User: Which surface of large ribosomal subunit protein bL21 does this nanobody cover?

Target: MYAIIETGGKQYRVENGSTIQVPSLPGDVGGTIQLDHVRLVHGDSGLLIGQPLVPGAKVTAEIVRHGRTRSITVFKKKRRKNYRRTRGHRQGFTQLRVTGIATA

Starting nanobody: DVQLVESGGGLVQAGGSLRLSCAASGFTSDDYAYYWGRQAPGKGREWVSGIYLALGLTAYAKSVKGRFTISRDNAKNTLYLQMNNLKPEDTALYYCARSPPGDYERAYWGQGTQVTVSS

This is the structural model for those sequences.
């Protein structure tokens, strides 16, 4: 069983145990996330396709950690900071582990 | 710009339920995130739950997992927190907030509604 979810303008193919990274969220590790922008669910009884979302479908996940992206590649591709004074920055993220996919 | 007015607090016995409301005015964008937080006497502010409209997700602190549900009524521009199986540790001033996604330190907070849970 898997689902296609959409969050932050990106789509993710997820199943139980999948991990995804999203922009930083508040909350401690062990906190619970529910995602309801589900575009598709492929389950044992067939395929549910959203128009645009599958009604009543939810993906449940747990916060695993918070972090920031490394800026090594981004830093080297940007103009040198000393010249324009603007810095490359590390974006915060929250890593989630999918614990369930449910349908109506 | 924006006003957040909480209501629905009160005195309740342990094991009971309450539903908090946060009426919002001046909201103009789905880019904002909406939160419930609380502050118990002698403690710092604790984030409780959030709804992230642009991300299509809701989130809950570990301490309230399975007991609290955040929701929003789009027609009334009102945020709710359904609190079930309340415990004395849930006693606090509860307030709602709004902030840009990923920037909790710039949250605008309401004045709060008191929840007191007796043994």
């Amino acid at each position: 069983m898997y689902a296609i979810i959409e969050t932050g303008g990106k789509q993710y193919r997820v199943e139980n145990g999948s991990t995804i990274q999203v922009p930083s969220l508040p909350g401690d590790v062990g906190g619970t996330i529910q995602l309801d922008h589900v575009r598709l669910v492929h389950g044992d009884s067939g395929l549910l396709i959203g128009q645009p979302l599958v009604p009543g479908a939810k993906v449940t996940a747990e916060i695993v950690r918070h972090g920031r992206t490394r800026s090594i590649t981004v830093f080297k591709k940007k103009r040198r900071k000393n010249y324009r004074r603007t810095r490359g920055h590390r974006q915060g993220f929250t890593q989630l582990r999918v614990t369930g996919i449910a349908t109506a | 710009d924006v006003q957040l007015v909480e209501s629905g607090g009160g005195l309740v016995q342990a094991g009971g339920s309450l539903r908090l409301s946060c009426a919002a005015s001046g909201f103009t964008s789905d880019d904002y995130a909406y939160y419930w937080g609380r502050q118990a006497p002698g403690k710092g502010r604790e984030w409780v739950s959030g709804i992230y409209l642009a991300l299509g997700l809701t989130a809950y602190a570990k301490s309230v997992k399975g007991r609290f549900t955040i929701s929003r009524d789009n027609a009334k521009n009102t945020l709710y927190l359904q609190m079930n199986n309340l415990k004395p540790e849930d006693t606090a001033l509860y307030y709602c907030a709004r902030s840009p996604p990923g920037d909790y330190e710039r949250a605008y907070w309401g004045q709060g509604t008191q929840v007191t849970v007796s043994s």

Model: It covers the target's Ser24 to Gly27 loop, the stretch from Thr32 to Asp36, and Thr7. The binder's Trp47, Tyr52 and Tyr104 meet the loop, while its Gly56, Thr58 and Tyr60 pair backbone to backbone with target Asp36, Gln34 and Thr32. Numbering is sequential along each chain. All structures and outcomes here are computed predictions, with no experimental measurement behind them.

User: What happens with binder Tyr52 to Val and Leu55 to Ser?

Model: The result is a large predicted loss. In the starting CDR2, Tyr52 rests against target Leu25 and Pro26, and the Leu55 backbone hydrogen-bonds to target Thr7. Smaller side chains may remove useful nonpolar surface, but the candidate cannot be placed reliably.

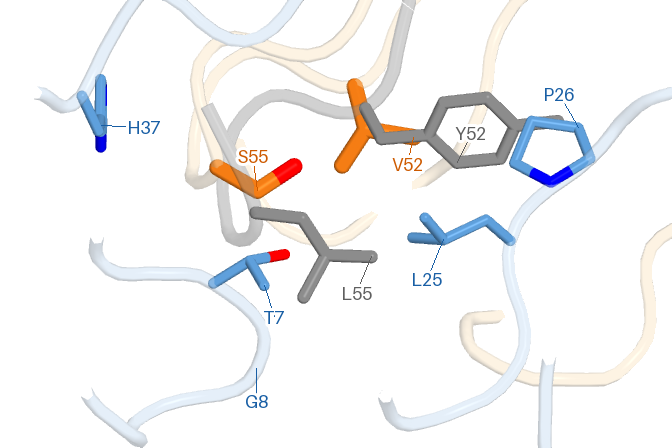
Tyr52 to Val and Leu55 to Ser, old side chains gray and new orange, with target Thr7, Leu25 and Pro26 in blue. Dashes in these pictures mark polar contacts in a single prediction; the discussion ignores those that don't recur across predictions.

User: And Leu53 to Tyr with Tyr104 to Leu?

Model: That gives a predicted loss. Position 53 only grazes target His37 either way. In CDR3, Leu104 touches target Ser24 and Pro26 but lacks tyrosine's contact with Leu25 and its hydrogen bond to the Ser24 backbone, which may account for the cost.

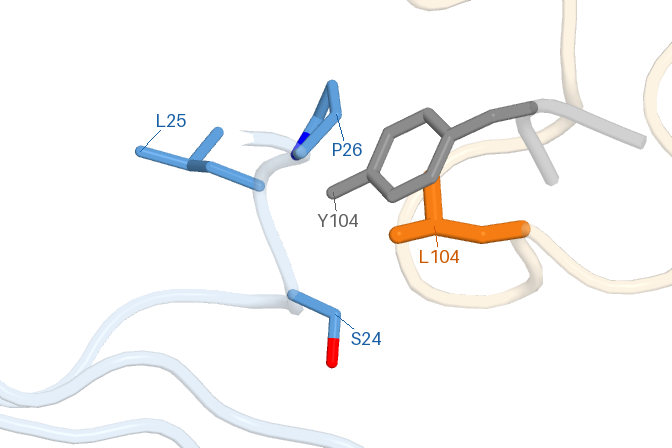
Tyr104 to Leu beside target Ser24, Leu25 and Pro26.

User: What about Leu57 to Gln with Tyr104 to Trp?

Model: A large loss is predicted. Leu57 sits among target Leu25, Ile33 and Leu35, a greasy patch likely to suit a polar amide poorly. With no dependable placement for the candidate, the bulkier Trp104 is also a suspect.

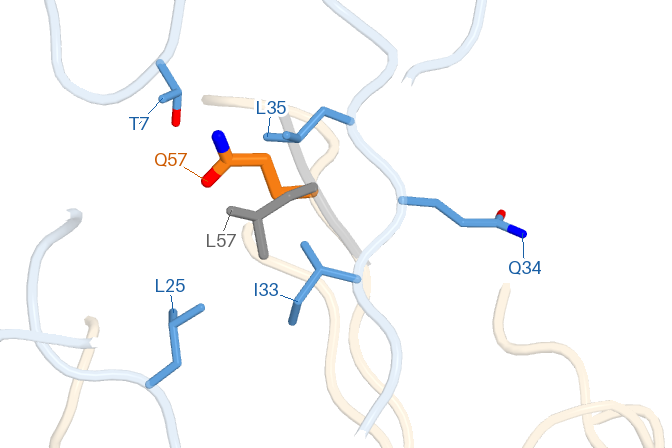
Leu57 to Gln, overlaid on the earlier pose, near target Leu25, Ile33 and Leu35.

User: How do Gly102 to Tyr and Tyr104 to Ala fare?

Model: They bring a predicted loss. Tyr102 reaches target Pro23 and Ser24, where glycine only brushes Ser24. However, Ala104 holds no lasting contact, and binder Tyr52 loses target Leu25. The added ring apparently cannot make up for uncovering the loop.

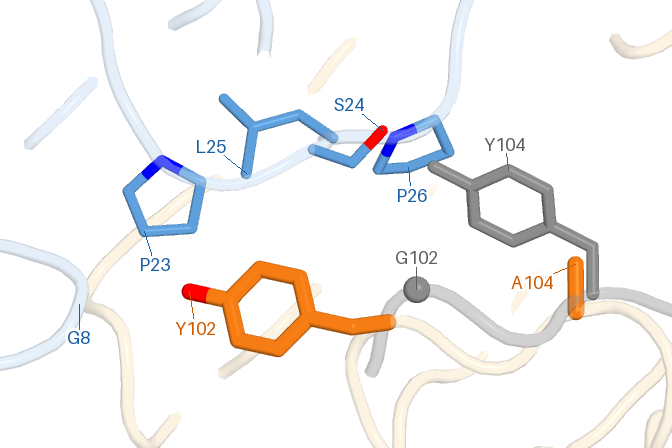
Gly102 to Tyr and Tyr104 to Ala along target Pro23 to Pro26.

User: Gly56 to Pro and Leu57 to Tyr?

Model: This candidate shows a large predicted loss, and its binding position is uncertain. Proline restricts the backbone and lacks an amide hydrogen, so it could disrupt pairing with target Asp36. Tyrosine could also crowd the patch that Leu57 occupies.

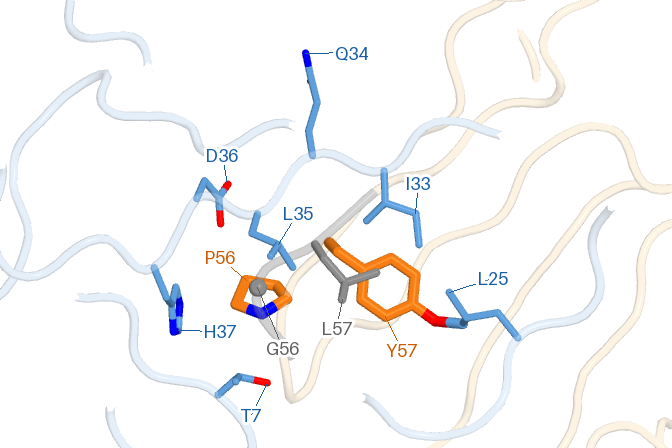
Gly56 to Pro and Leu57 to Tyr near target Ile33, Leu35 and Asp36.

User: Gly56 to Leu and Leu57 to Met?

Model: A predicted gain makes this the current lead. Leu56 trades the backbone bond to target Asp36 for contact with His37. The longer, flexible Met57 keeps target Ile33 and Leu35, leaves Leu25, and reaches Thr7, Val22 and Leu96. Elsewhere, binder Ala33 meets target Pro26, Tyr52 hydrogen-bonds to that proline's backbone, and Trp47 adds target Asp28. Broader packing may explain the gain, though neither edit is isolated.

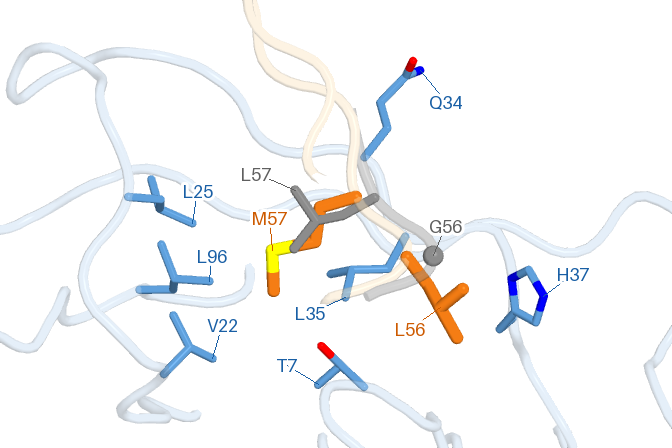
Gly56 to Leu and Leu57 to Met among target Val22, Leu35, His37 and Leu96.

User: What comes of Leu55 to Ile with Tyr104 to Gly?

Model: The prediction is a large loss. In the current lead, Leu55 lies against target Pro23 and Leu25, and Tyr104 covers target Ser24 to Pro26. Glycine has no side chain to supply that cover, a plausible reason why no trustworthy complex emerges.

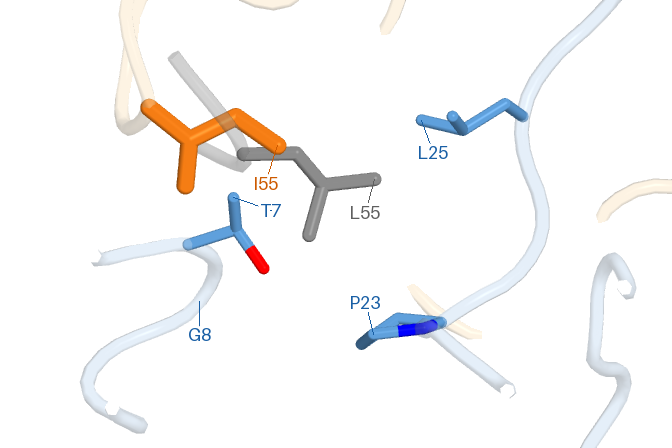
Leu55 to Ile near target Thr7, Pro23 and Leu25.

User: And Tyr35 to Val with Leu55 to Phe?

Model: It is a predicted loss. Val35 in CDR1 still touches target Pro26, while Phe55 keeps leucine's partners and adds target Gly8. The contacts do not explain this result.

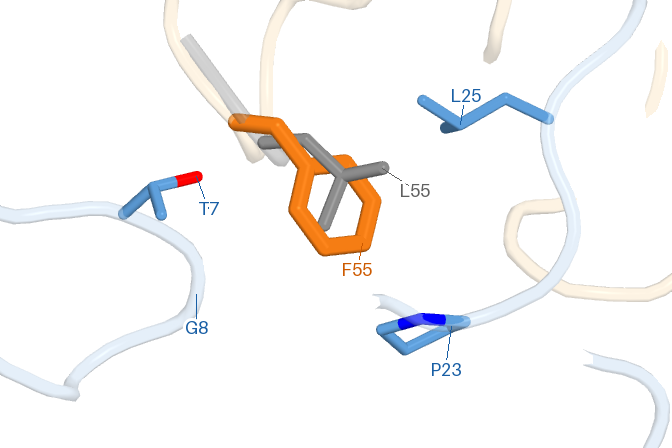
Leu55 to Phe beside target Thr7, Gly8, Pro23 and Leu25.

User: What about Pro101 to Ile and Tyr104 to Pro?

Model: Together they yield a predicted gain and join the current lead. Ile101 reaches target Pro23, where proline has no stable contact. Pro104 gives up tyrosine's hydrogen bond but still covers target Ser24 to Pro26, and binder Gly102 now pairs with the Ser24 backbone, perhaps compensating. In the framework, Trp47 adds target Gly31 and Lys62 adds target Gly30.

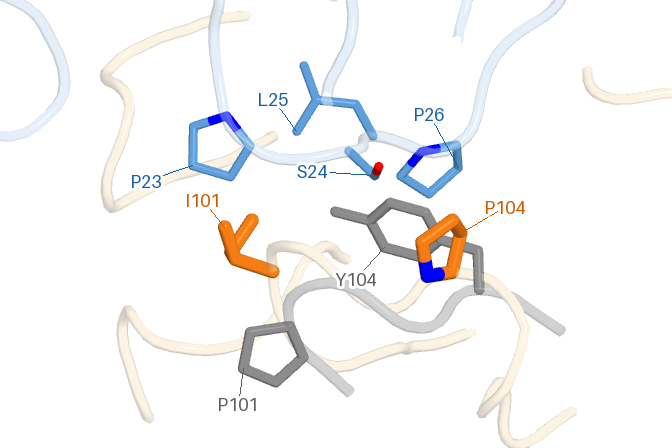
Pro101 to Ile and Tyr104 to Pro along target Pro23 to Pro26.

User: Leu55 to His with Met57 to Thr?

Model: A large predicted loss follows, with no reliable docking arrangement. Both edits put more polar side chains where the current lead meets nonpolar ones, including target Leu25, Ile33 and Leu35. Threonine probably also lacks methionine's reach.

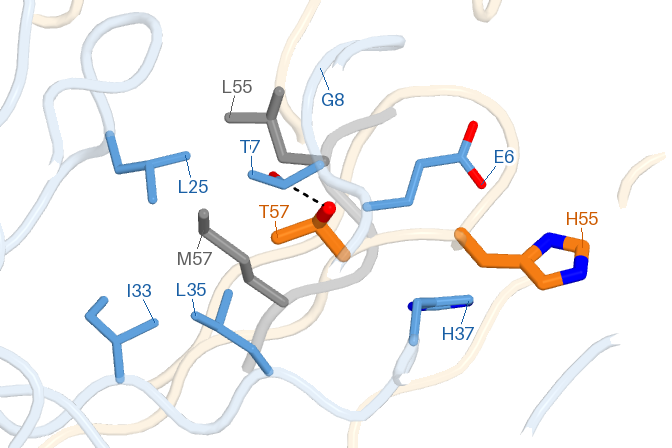
Leu55 to His and Met57 to Thr near target Thr7, Leu25, Ile33 and Leu35.

User: How about Ala33 to Val and Tyr52 to Phe?

Model: The predicted loss is large. Both positions still touch target Pro26, but phenylalanine has no hydroxyl to bond to its backbone. Binder Trp47 also loses target Asp28 and Gly31, and Leu55 loses target Leu25. The missing bond, valine's extra bulk, or both may unseat the loop.

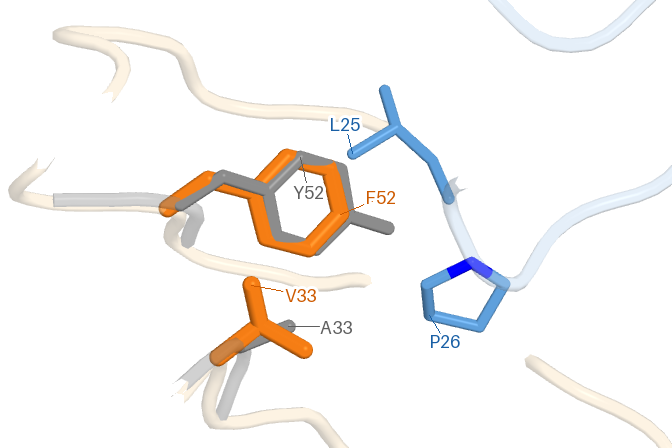
Ala33 to Val and Tyr52 to Phe beside target Leu25 and Pro26.

User: What if Leu56 to Gly and Met57 to Leu restore the starting residues?

Model: The prediction is essentially unchanged, and the current lead stays. Gly56 regains its bond to target Asp36, and Leu57 returns to target Leu25, Ile33 and Leu35, while binder Ala33 and Trp47 shed contacts. The earlier advantage of Leu56 with Met57 seems to depend on the CDR3 sequence.

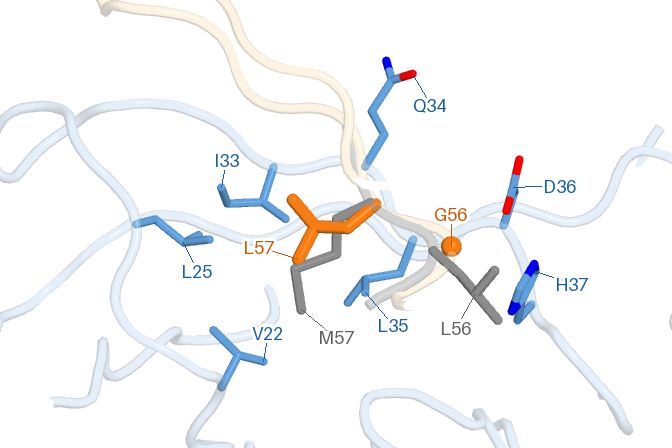
Leu56 to Gly and Met57 to Leu near target Leu25, Ile33, Leu35 and Asp36.

User: Tyr35 to Arg and Ser99 to Arg?

Model: They cause a large predicted loss. Tyr35 leans on target Pro26, and Ser99 skims it. Two long, charged side chains probably suit that nonpolar ring badly, although the candidate's placement is too uncertain to show this.

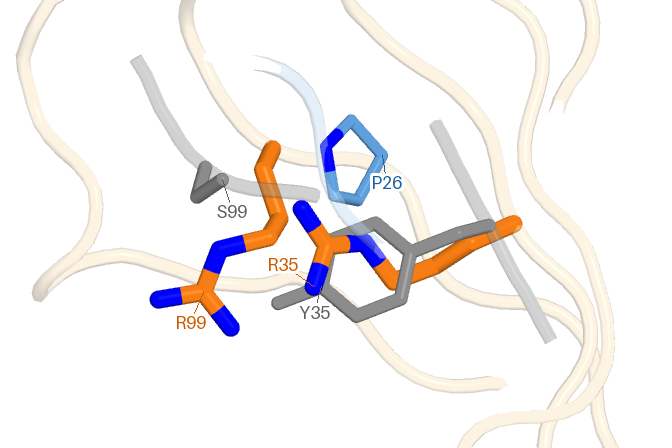
Tyr35 to Arg and Ser99 to Arg around target Pro26.

User: And Leu56 to Gly with Pro104 to Val?

Model: This is predicted to be about level, so neither edit is kept. Gly56 exchanges contacts with target Glu6 and His37 for the Asp36 bond. Val104 covers the same three loop residues as proline, suggesting that another compact nonpolar side chain can serve.

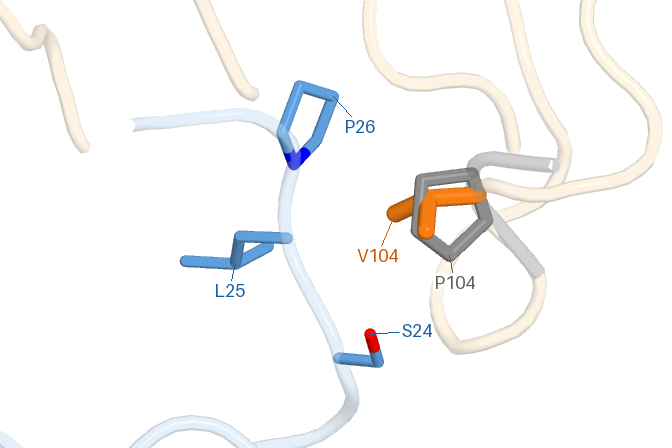
Pro104 to Val against target Ser24, Leu25 and Pro26.

User: What do Tyr35 to Ile and Ile101 to Tyr do?

Model: They produce a large predicted loss. Ile35 retains target Pro26, but Tyr101 lets go of target Pro23, and binder Pro104 loses target Leu25. The ring may fit poorly at 101, though removing Tyr35 could matter too.

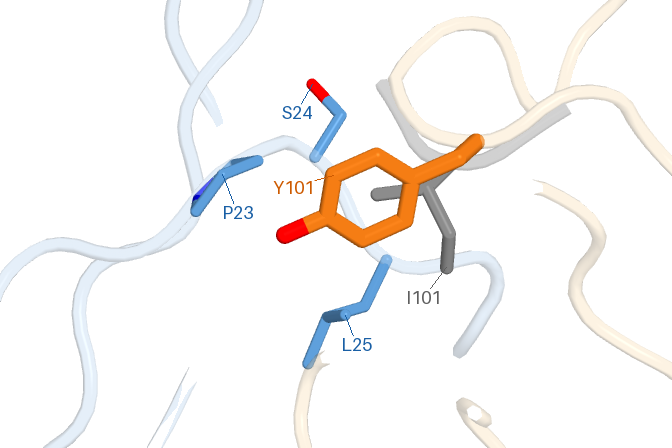
Ile101 to Tyr near target Pro23, Ser24 and Leu25.

User: Ala54 to Val with Met57 to Phe?

Model: The pair comes out as a large predicted loss. Position 54 hardly reaches target Gly8 in either form. Phe57 gains target Leu25 but loses Thr7 and Leu96, while binder Trp47 loses target Asp28 and Gly31. A rigid ring may fit this patch less well than methionine or leucine.

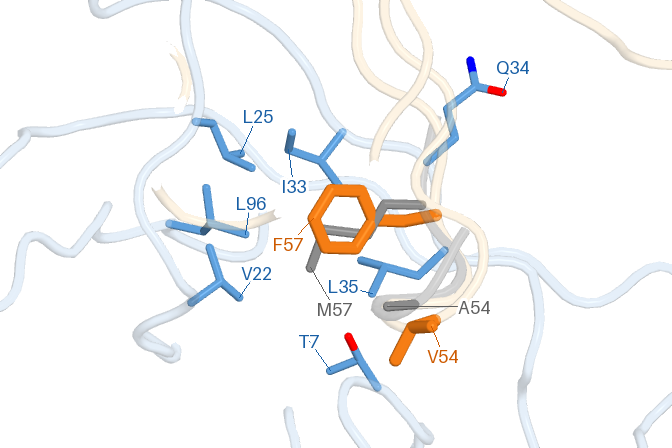
Ala54 to Val and Met57 to Phe with target Val22, Leu25, Ile33 and Leu35.

User: How about Leu55 to Ile and Leu56 to Trp?

Model: A loss is predicted. Ile55 keeps the backbone bond to target Thr7 but drops Pro23, while Trp56 adds target Thr7 to Glu6 and His37. Altered branching at 55 or bulk at 56 could be responsible.

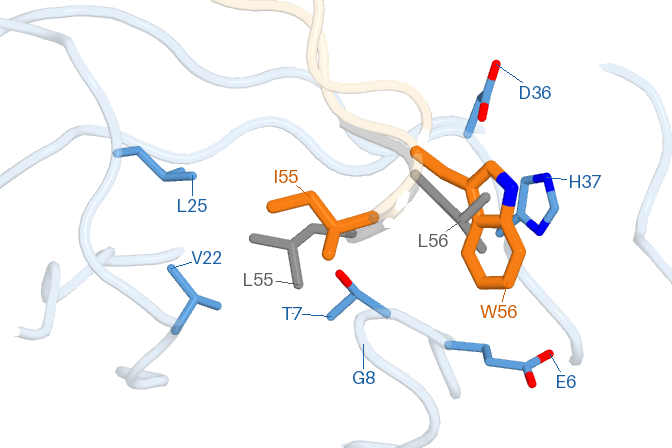
Leu55 to Ile and Leu56 to Trp near target Glu6, Thr7, Leu25 and His37.

User: Leu56 to Ser and Thr58 to Ile?

Model: This candidate is a predicted gain and becomes the current lead. Ser56 leaves target Glu6 but hydrogen-bonds to His37, a natural partner for a small hydroxyl group. Ile58 keeps the backbone bond to target Gln34, and isoleucine generally suits strands. Target Leu25 now meets binder Met57 instead of Leu55. Either edit could supply the benefit.

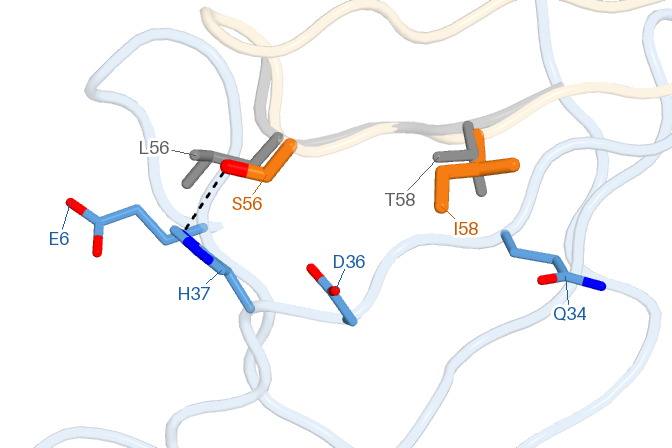
Leu56 to Ser and Thr58 to Ile beside target Gln34 and His37.

User: And Ala33 to Gly with Ile101 to Pro?

Model: That leads to a large predicted loss. Gly33 no longer holds target Pro26, and Pro101 no longer holds target Pro23. Binder Met57 regains target Leu96, apparently too little to offset those missing nonpolar contacts.

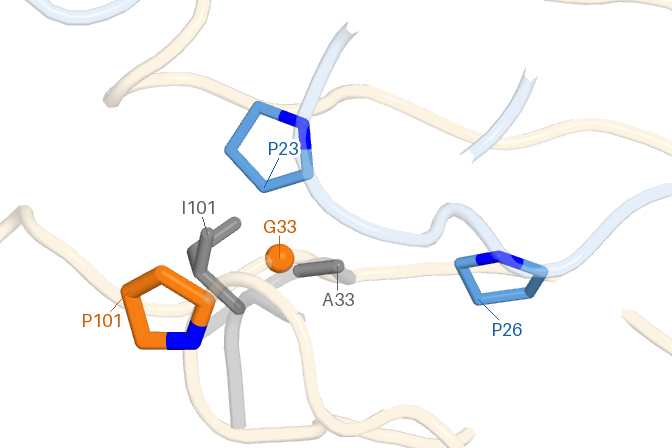
Ala33 to Gly and Ile101 to Pro with target Pro23 and Pro26.

User: Which design is best overall?

Model: The current lead, carrying Ser56, Met57, Ile58, Ile101 and Pro104, is a large predicted gain over the start and has a confidently modelled interface.

Final nanobody: DVQLVESGGGLVQAGGSLRLSCAASGFTSDDYAYYWGRQAPGKGREWVSGIYLALSMIAYAKSVKGRFTISRDNAKNTLYLQMNNLKPEDTALYYCARSPIGDPERAYWGQGTQVTVSS

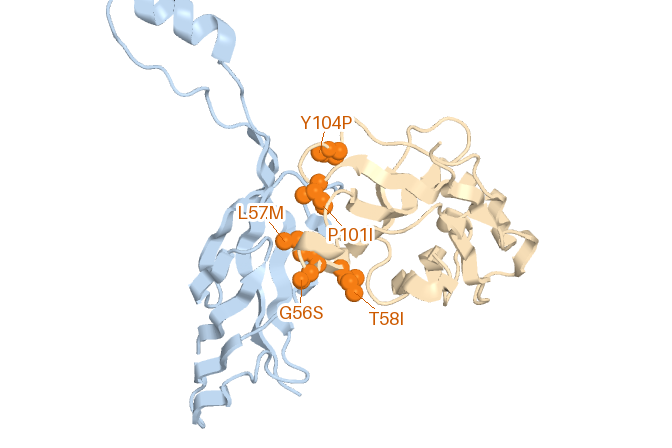
The whole final complex, target pale blue and binder pale orange, with side chains that differ from the start as orange spheres.

User: What does this target want from a binder?

Model: The predictions favor close cover of target Pro23 to Pro26. Binder Ala33, Tyr35, Trp47 and Tyr52 surround Pro26, with Tyr52 adding a hydrogen bond. In CDR3, they favor Ile101 against target Pro23, Gly102 paired with target Ser24, and a compact proline or valine at 104.

They also favor leucine at binder position 55, methionine or leucine at 57 against target Ile33 and Leu35, and backbone pairing from 58 and 60 to target Gln34 and Thr32. Binder position 56 is more tolerant, faring best as serine alongside Ile58.

Since the edits come in pairs, the warnings are inferences. The predictions disfavor polar or aromatic residues at binder position 57, tiny ones at 104, arginines beside target Pro26, and replacing binder Ala33, Tyr35 or Tyr52.